The target was the NYN ribonuclease domain of human KHNYN. Its binding site combined a largely hydrophobic stretch of strands with the edge of a helix and a long loop bearing both acidic and basic side chains.

Target sequence: LRHIVIDGSNVAMVHGLQHYFSSRGIAIAVQYFWDRGHRDITVFVPQWRFSKDAKVRESHFLQKLYSLSLLSLTPSRVMDGKRISSYDDRFMVKLAEETDGIIVSNDQFRDLAEESEKWMAIIRERLLPFTFVGNLFMVPDDPLGRNGPTLDE

The starting design was a helical minibinder of 88 residues: FDYLKEAEKLLKKVIKEYKKAVREVNNSEPAKRNLRRLKIAIKYLKRLVKRIADSNDEDEKREIFKRLYTIVQFLLYLVDYLMDRYPN

Structure prediction before any mutation:
């Protein structure tokens, strides 16, 4: 089974209808892959989402995922009194490269694809788009195209 | 722009393609699982269309329509995927 790399912010915001960061959405996505037998699941979330000032709904889901060692927290920096998230995309693509994994995100990672032909191939072939229909997480089973292996392979 | 009319057209298209998939997709467990999930998603889309029909707020109609549109494009992609990957 393939390693599953989840873009936590993207998943949380899609479930939150682009209005809030939904920890429940992340939990639903993790549960989907877990029920299919995946155990190598890493969710990338910016570290500042664990701060008291973060606007995270149902944060107990995020805390539980952290306690299960499923989260990888990404650094942020402060510029002009505002946090600037800067590194999630790179960490996700690097992990997918190292593990031959699949990235769950609706982000196209264009800057990284332009930087490296290896990363372009990963983004073209191993990016798994998704949607939520209410609490139903939906993905195609074929992240490598119609002629490639499925998630189960 | 008539959000209701366009939403109804999109829903009709998804239902048509879903029914085609029900006829053409094999009986494997992955195929059956995905068809069940598509049926649930279509029920949700019907509720979104009803919310557009019941709304008197153009901003609300637009936001619901945008959500419906995104879901429909994904469901049409998924239906096509199932017919290709799990043929009868």

All structures and binding outcomes here came from computation, not from measurement. At the start, the binder's second helix laid R37, I40, A41 and Y44 across the region around target V133 and L136. Its third helix set F74 among target P129, F130, T131 and M138 to P140, while binder Y81 and D84 met the charged loop. Each design was compared with the baseline, meaning the best design up to that point.

Introduced into the starting design, F74->W preserved predicted binding. Tryptophan covered most of the same target patch as phenylalanine, though it no longer touched M138. The patch apparently had room for a larger aromatic ring without rewarding it, and phenylalanine stayed.

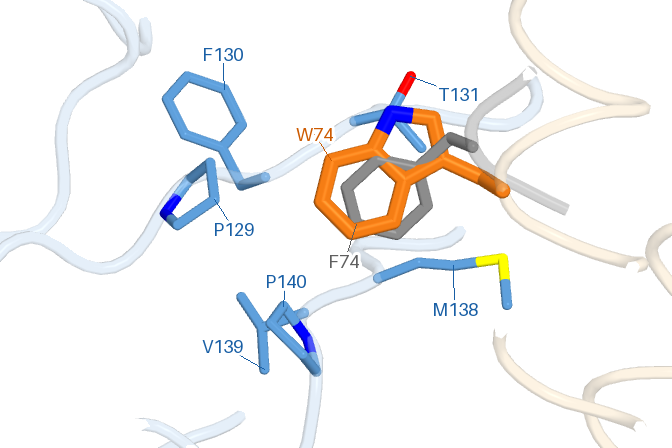
F74->W beside target P129 to T131 and M138 to P140, with the old side chain in gray, the new one in orange and target residues in blue. In every panel, a dashed line is a polar contact in that particular model; some don't hold up in repeat predictions, and the text doesn't count them.

Y81->R gave a far better binder in the prediction. On the third helix, tyrosine had rested against target D141 and D142. Arginine formed a salt bridge with D142 and a hydrogen bond to its backbone, suggesting that a positive charge suited this acidic stretch. Binder R33 and Y86 also picked up polar contacts with target D141. This design became the baseline.

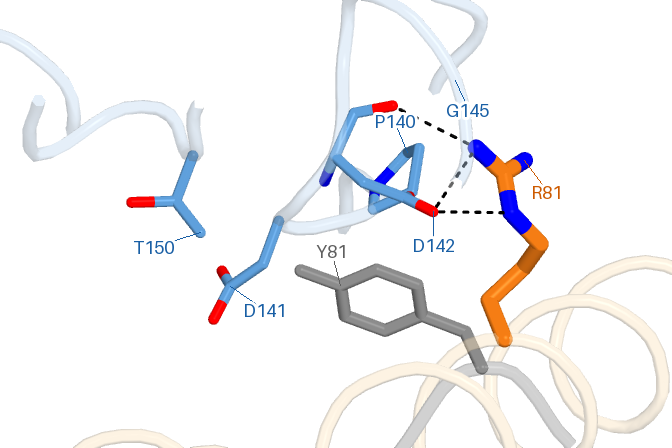
Y81->R with target P140, D141, D142, G145 and T150.

Predicted affinity for the Y44->I design stayed about the same. Tyrosine on the second helix had lain across target V133 and G134, whereas isoleucine reached only V133. A smaller hydrophobic group seemed sufficient, although new contacts elsewhere, including a salt bridge from binder D80 to target R146, may have compensated. The baseline kept Y44.

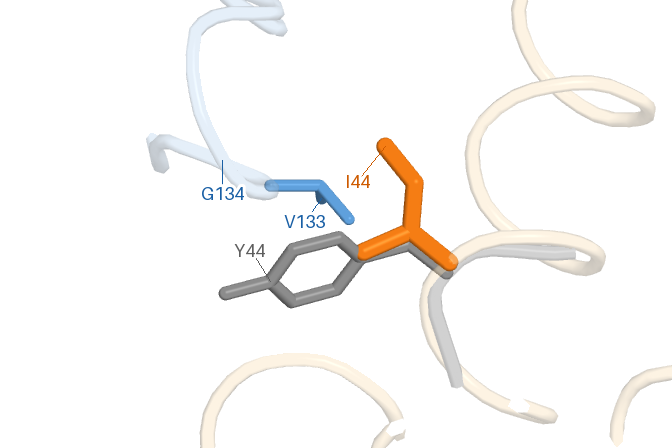
Y44->I with target V133 and G134.

When binding was computed for R33->F, the result was parity with the baseline. This second-helix arginine had formed salt bridges with target D141 and D152, but it also sat near the like charge of target R36. Phenylalanine gave up both the attraction and the repulsion and leaned on target Y32. The exchange looked roughly even, and it was not adopted.

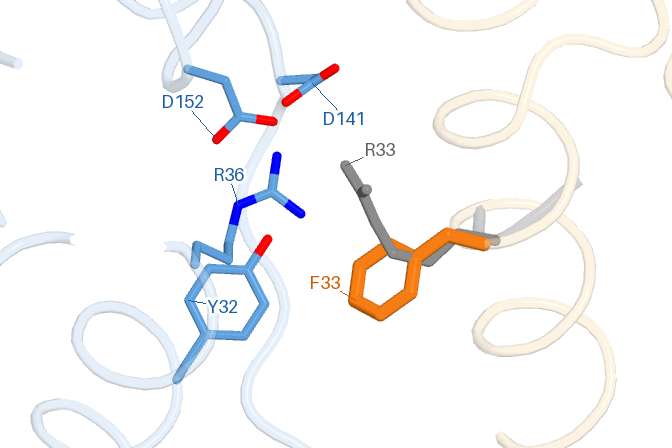
R33->F with target Y32, R36, D141 and D152.

Y86->N left the design a weaker predicted binder. From the loop after the third helix, tyrosine had hydrogen-bonded to target D141. Asparagine, probably too short to span the gap, found no lasting partner. Binder R81 also lost its hydrogen bond to the backbone of target D142, so the cost may have extended to neighboring contacts.

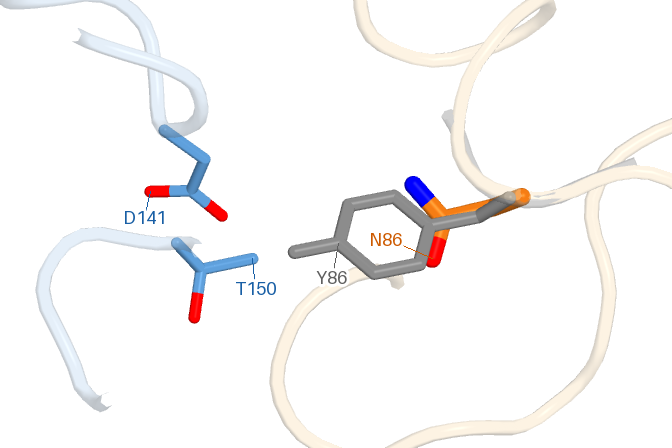
Y86->N with target D141 and T150.

Built into the baseline, R33->D loosened predicted binding. Aspartate turned the repulsion from target R36 into a salt bridge, but surrendered the bridges to target D141 and D152. Binder R85 also lost hydrogen bonds to the target loop's backbone. Since phenylalanine had shed the same bridges harmlessly, the trouble may have been a negative charge near those aspartates, with no aromatic packing in return.

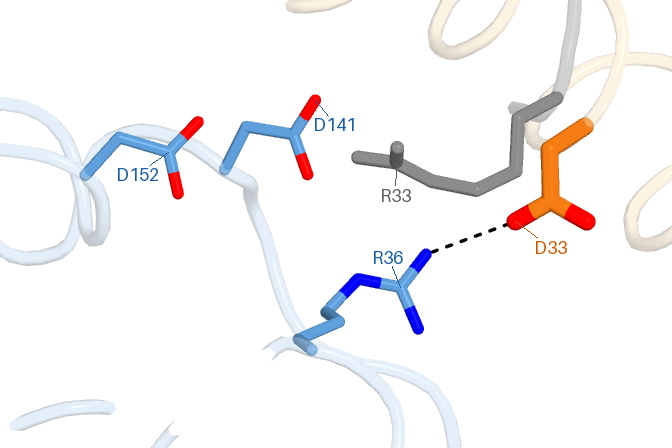
R33->D with target R36, D141 and D152.

F74->L made for a far worse binder in the model. Phenylalanine had been pressed against target P129, F130 and T131, while leucine touched T131 and M138. The whole binder shifted on the target, and binder R33 and N34 lost their links to target D141. Given that tryptophan had been tolerated, a broad aromatic face seemed necessary to seat the third helix.

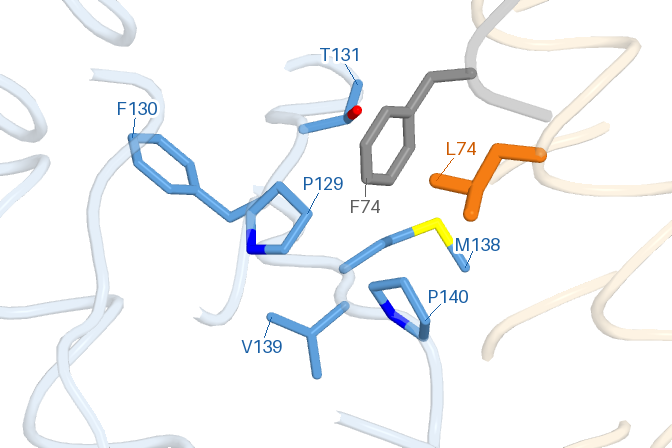
F74->L with target P129 to T131 and M138 to P140.

Predicted affinity for the design combining K13->D, R81->Y and D84->E fell sharply. Binder position 13, on the first helix, had no stable contact before or after, and glutamate at 84 kept the salt bridge to target R146. Tyrosine at 81 hydrogen-bonded to the backbone of target D141 and D142 but could not replace arginine's salt bridge. That loss was the likeliest cause in light of the earlier Y81->R result, though the substitutions were not separated here.

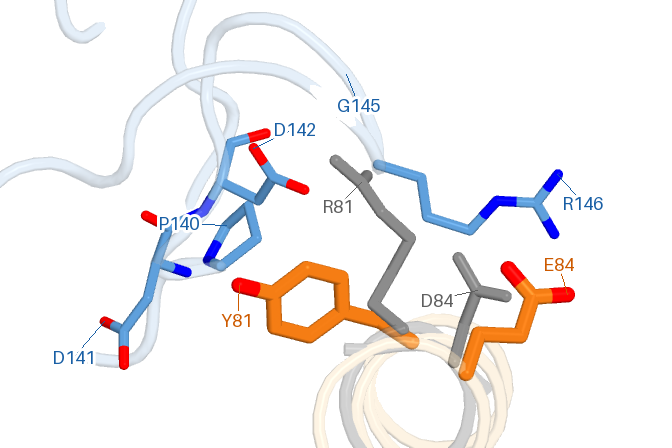
R81->Y and D84->E with target P140, D141, D142, G145 and R146.

For Y77->F, computed binding came out level with the baseline. Tyrosine on the third helix had touched target P129 and P140, and without its hydroxyl the ring kept only P140. Neither the hydroxyl nor the P129 contact appeared to matter much. The baseline was unchanged.

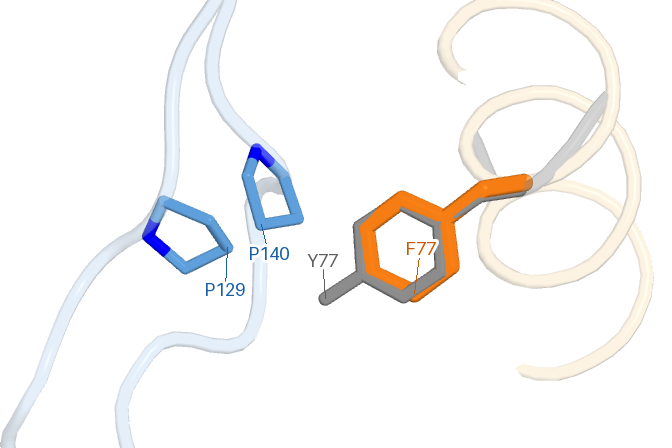
Y77->F with target P129 and P140.

Y77->M left the binder slightly stronger in the prediction. Methionine made no consistent contact with the target in this structure, giving up both prolines that tyrosine had touched. Meanwhile, binder R81 settled against target P140 and binder R85 against target T150. A flexible side chain may have let its neighbors adjust, but the contacts did not clearly explain the small gain. M77 joined R81 in the baseline.

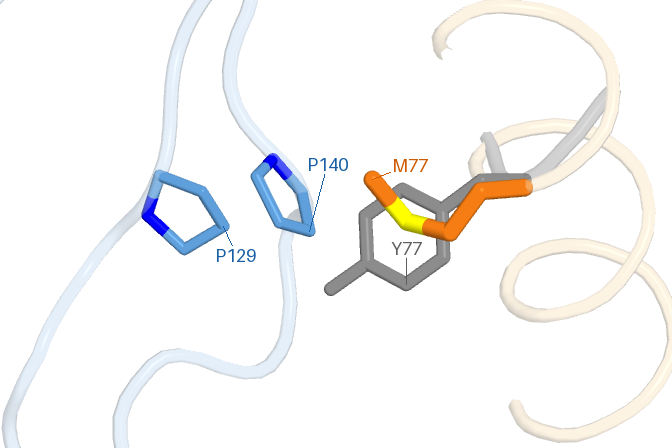
Y77->M with target P129 and P140.

Engineered together into that baseline, E24->L, N34->Y and R81->Y greatly loosened predicted binding. Binder position 24 stayed out of the interface. At 34, on the second helix, tyrosine replaced asparagine's hydrogen bond to target D141 with packing there and bonds to the backbone of V139 and D141. Tyrosine at 81 again touched the loop without a salt bridge to target D142, and binder D84 lost its bridge to target R146. Suspicion fell on the missing arginine, though the other substitutions could have contributed.

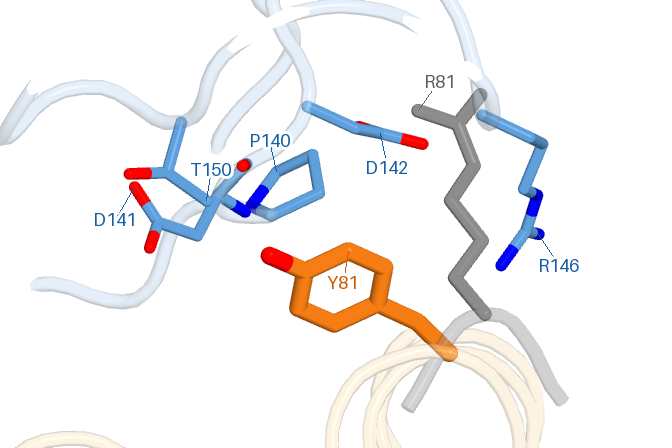
R81->Y with target P140, D141, D142, R146 and T150.

R33->F, N34->H and V79->L together produced a better predicted binder. Phenylalanine again traded arginine's mixed electrostatics for contact with target Y32. Histidine kept the hydrogen bond that asparagine had made to target D141 and added packing against it. Binder position 79 had no regular target partner in either form, while binder L38 gained contact with target M138. R33->F alone had been neutral on an earlier baseline, and no single substitution could be credited. All three were carried forward.

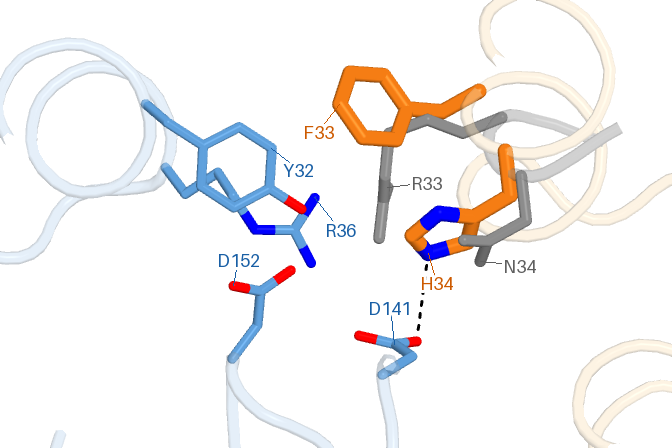
R33->F and N34->H with target Y32, R36, D141 and D152.

Predicted affinity for the R37->Y design dropped steeply. Arginine on the second helix had lain against target Y32 and L136 while hydrogen-bonding to the backbone of target F137. Tyrosine retained the packing and even reached target M138, but the hydrogen bond disappeared, and binder H34 came away from target D141. Extra hydrophobic contact apparently could not replace a well-placed polar tip.

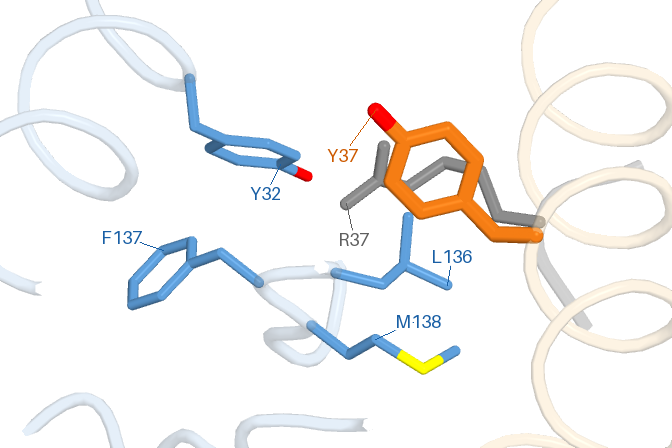
R37->Y with target Y32, L136, F137 and M138.

With H34->M, the modelled result was binding on a par with the baseline. Histidine's hydrogen bond and packing with target D141 gave way to a glancing contact with target V139, while binder F33 gained contact with target R36. The bond from position 34 therefore seemed dispensable in this setting, though histidine was retained.

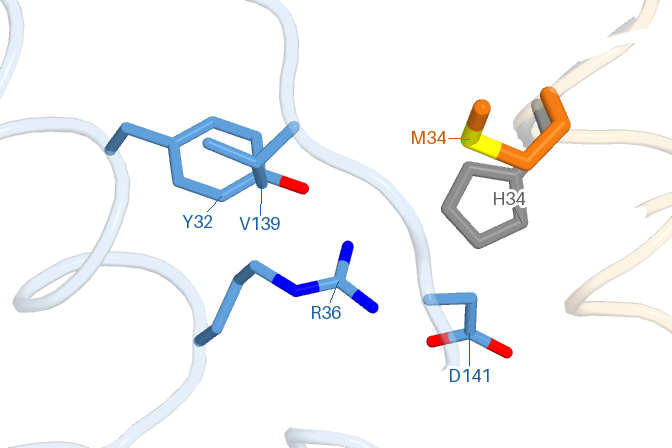
H34->M with target Y32, R36, V139 and D141.

H34->Y, R67->E and D84->N left the design an about equally good predicted binder. Tyrosine rested on target D141 without histidine's hydrogen bond. On the third helix, glutamate at 67 touched target L17 as arginine had, and asparagine at 84 only grazed target R146, where aspartate had formed a salt bridge. Either those bonds mattered little, or gains such as a hydrogen bond from binder E63 to target H19 offset them. None of the substitutions was kept.

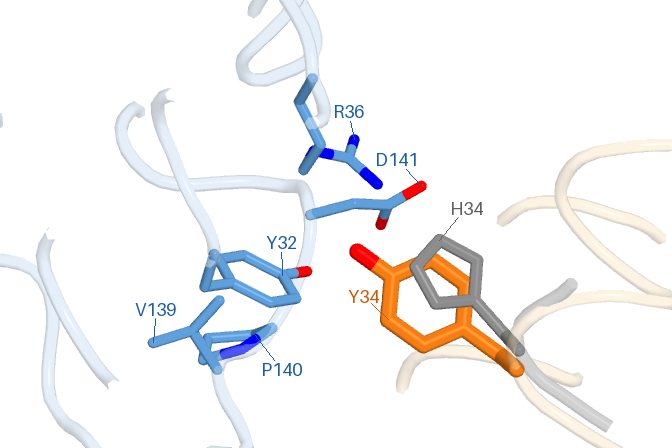
H34->Y with target Y32, R36 and V139 to D141.

Placed in the baseline, F33->R, H34->N and D80->E weakened predicted binding. Arginine bridged to target D152, but it gave up the contact with target Y32 and again sat near target R36. Asparagine kept the hydrogen bond to target D141 without histidine's packing, and neither acid at binder position 80 held on to the target. Because L79 remained, the result hinted that F33 and H34 had contributed to the earlier gain, although D80->E could not be ruled out as the cause.

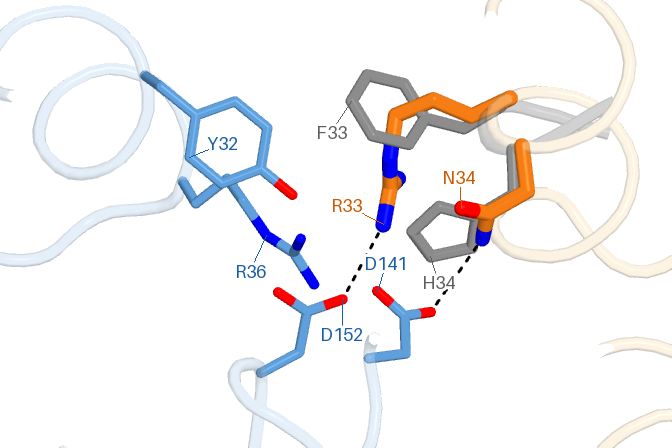
F33->R and H34->N with target Y32, R36, D141 and D152.

The best design overall carried R33->F, N34->H, Y77->M, V79->L and Y81->R. It was predicted to bind far better than the start, and its interface was modelled with confidence. In that complex, binder M77 did touch target P140, and binder L78 lay against target M138 and P140.

Final sequence: FDYLKEAEKLLKKVIKEYKKAVREVNNSEPAKFHLRRLKIAIKYLKRLVKRIADSNDEDEKREIFKRLYTIVQFLLMLLDRLMDRYPN

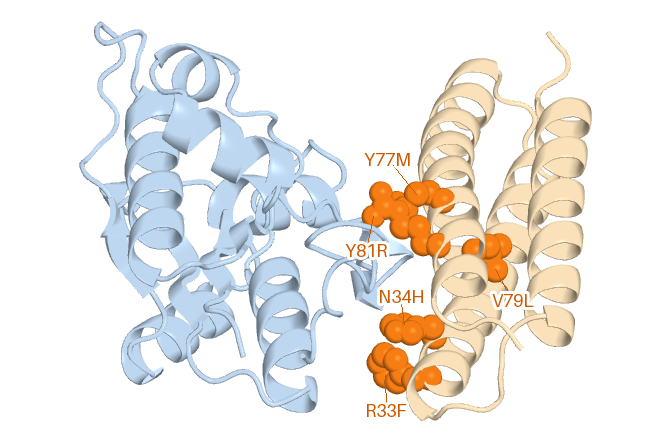
The whole final complex, with the target in pale blue, the binder in pale orange and the side chains that differ from the start as orange spheres.

Taken together, the predictions favored a binder anchored at positions 37, 74 and 81. Position 37 did best with arginine, which lay along target Y32 and L136 and bonded to the backbone of F137. Position 74 called for an aromatic ring, phenylalanine or tryptophan, against target P129 to T131. Position 81 favored arginine paired with target D142, supported by a tyrosine at binder position 86 long enough to reach target D141.

Around those anchors, the favored design covered target V133, L136 and M138 with hydrophobic side chains, and benefited from F33, H34 and L79 as a set and slightly from M77. Binder positions 34, 44 and 77 tolerated some variety. The predictions argued against leucine at 74, tyrosine at 37 or 81, asparagine at 86 and aspartate at 33, even where the replacement made an attractive new contact of its own.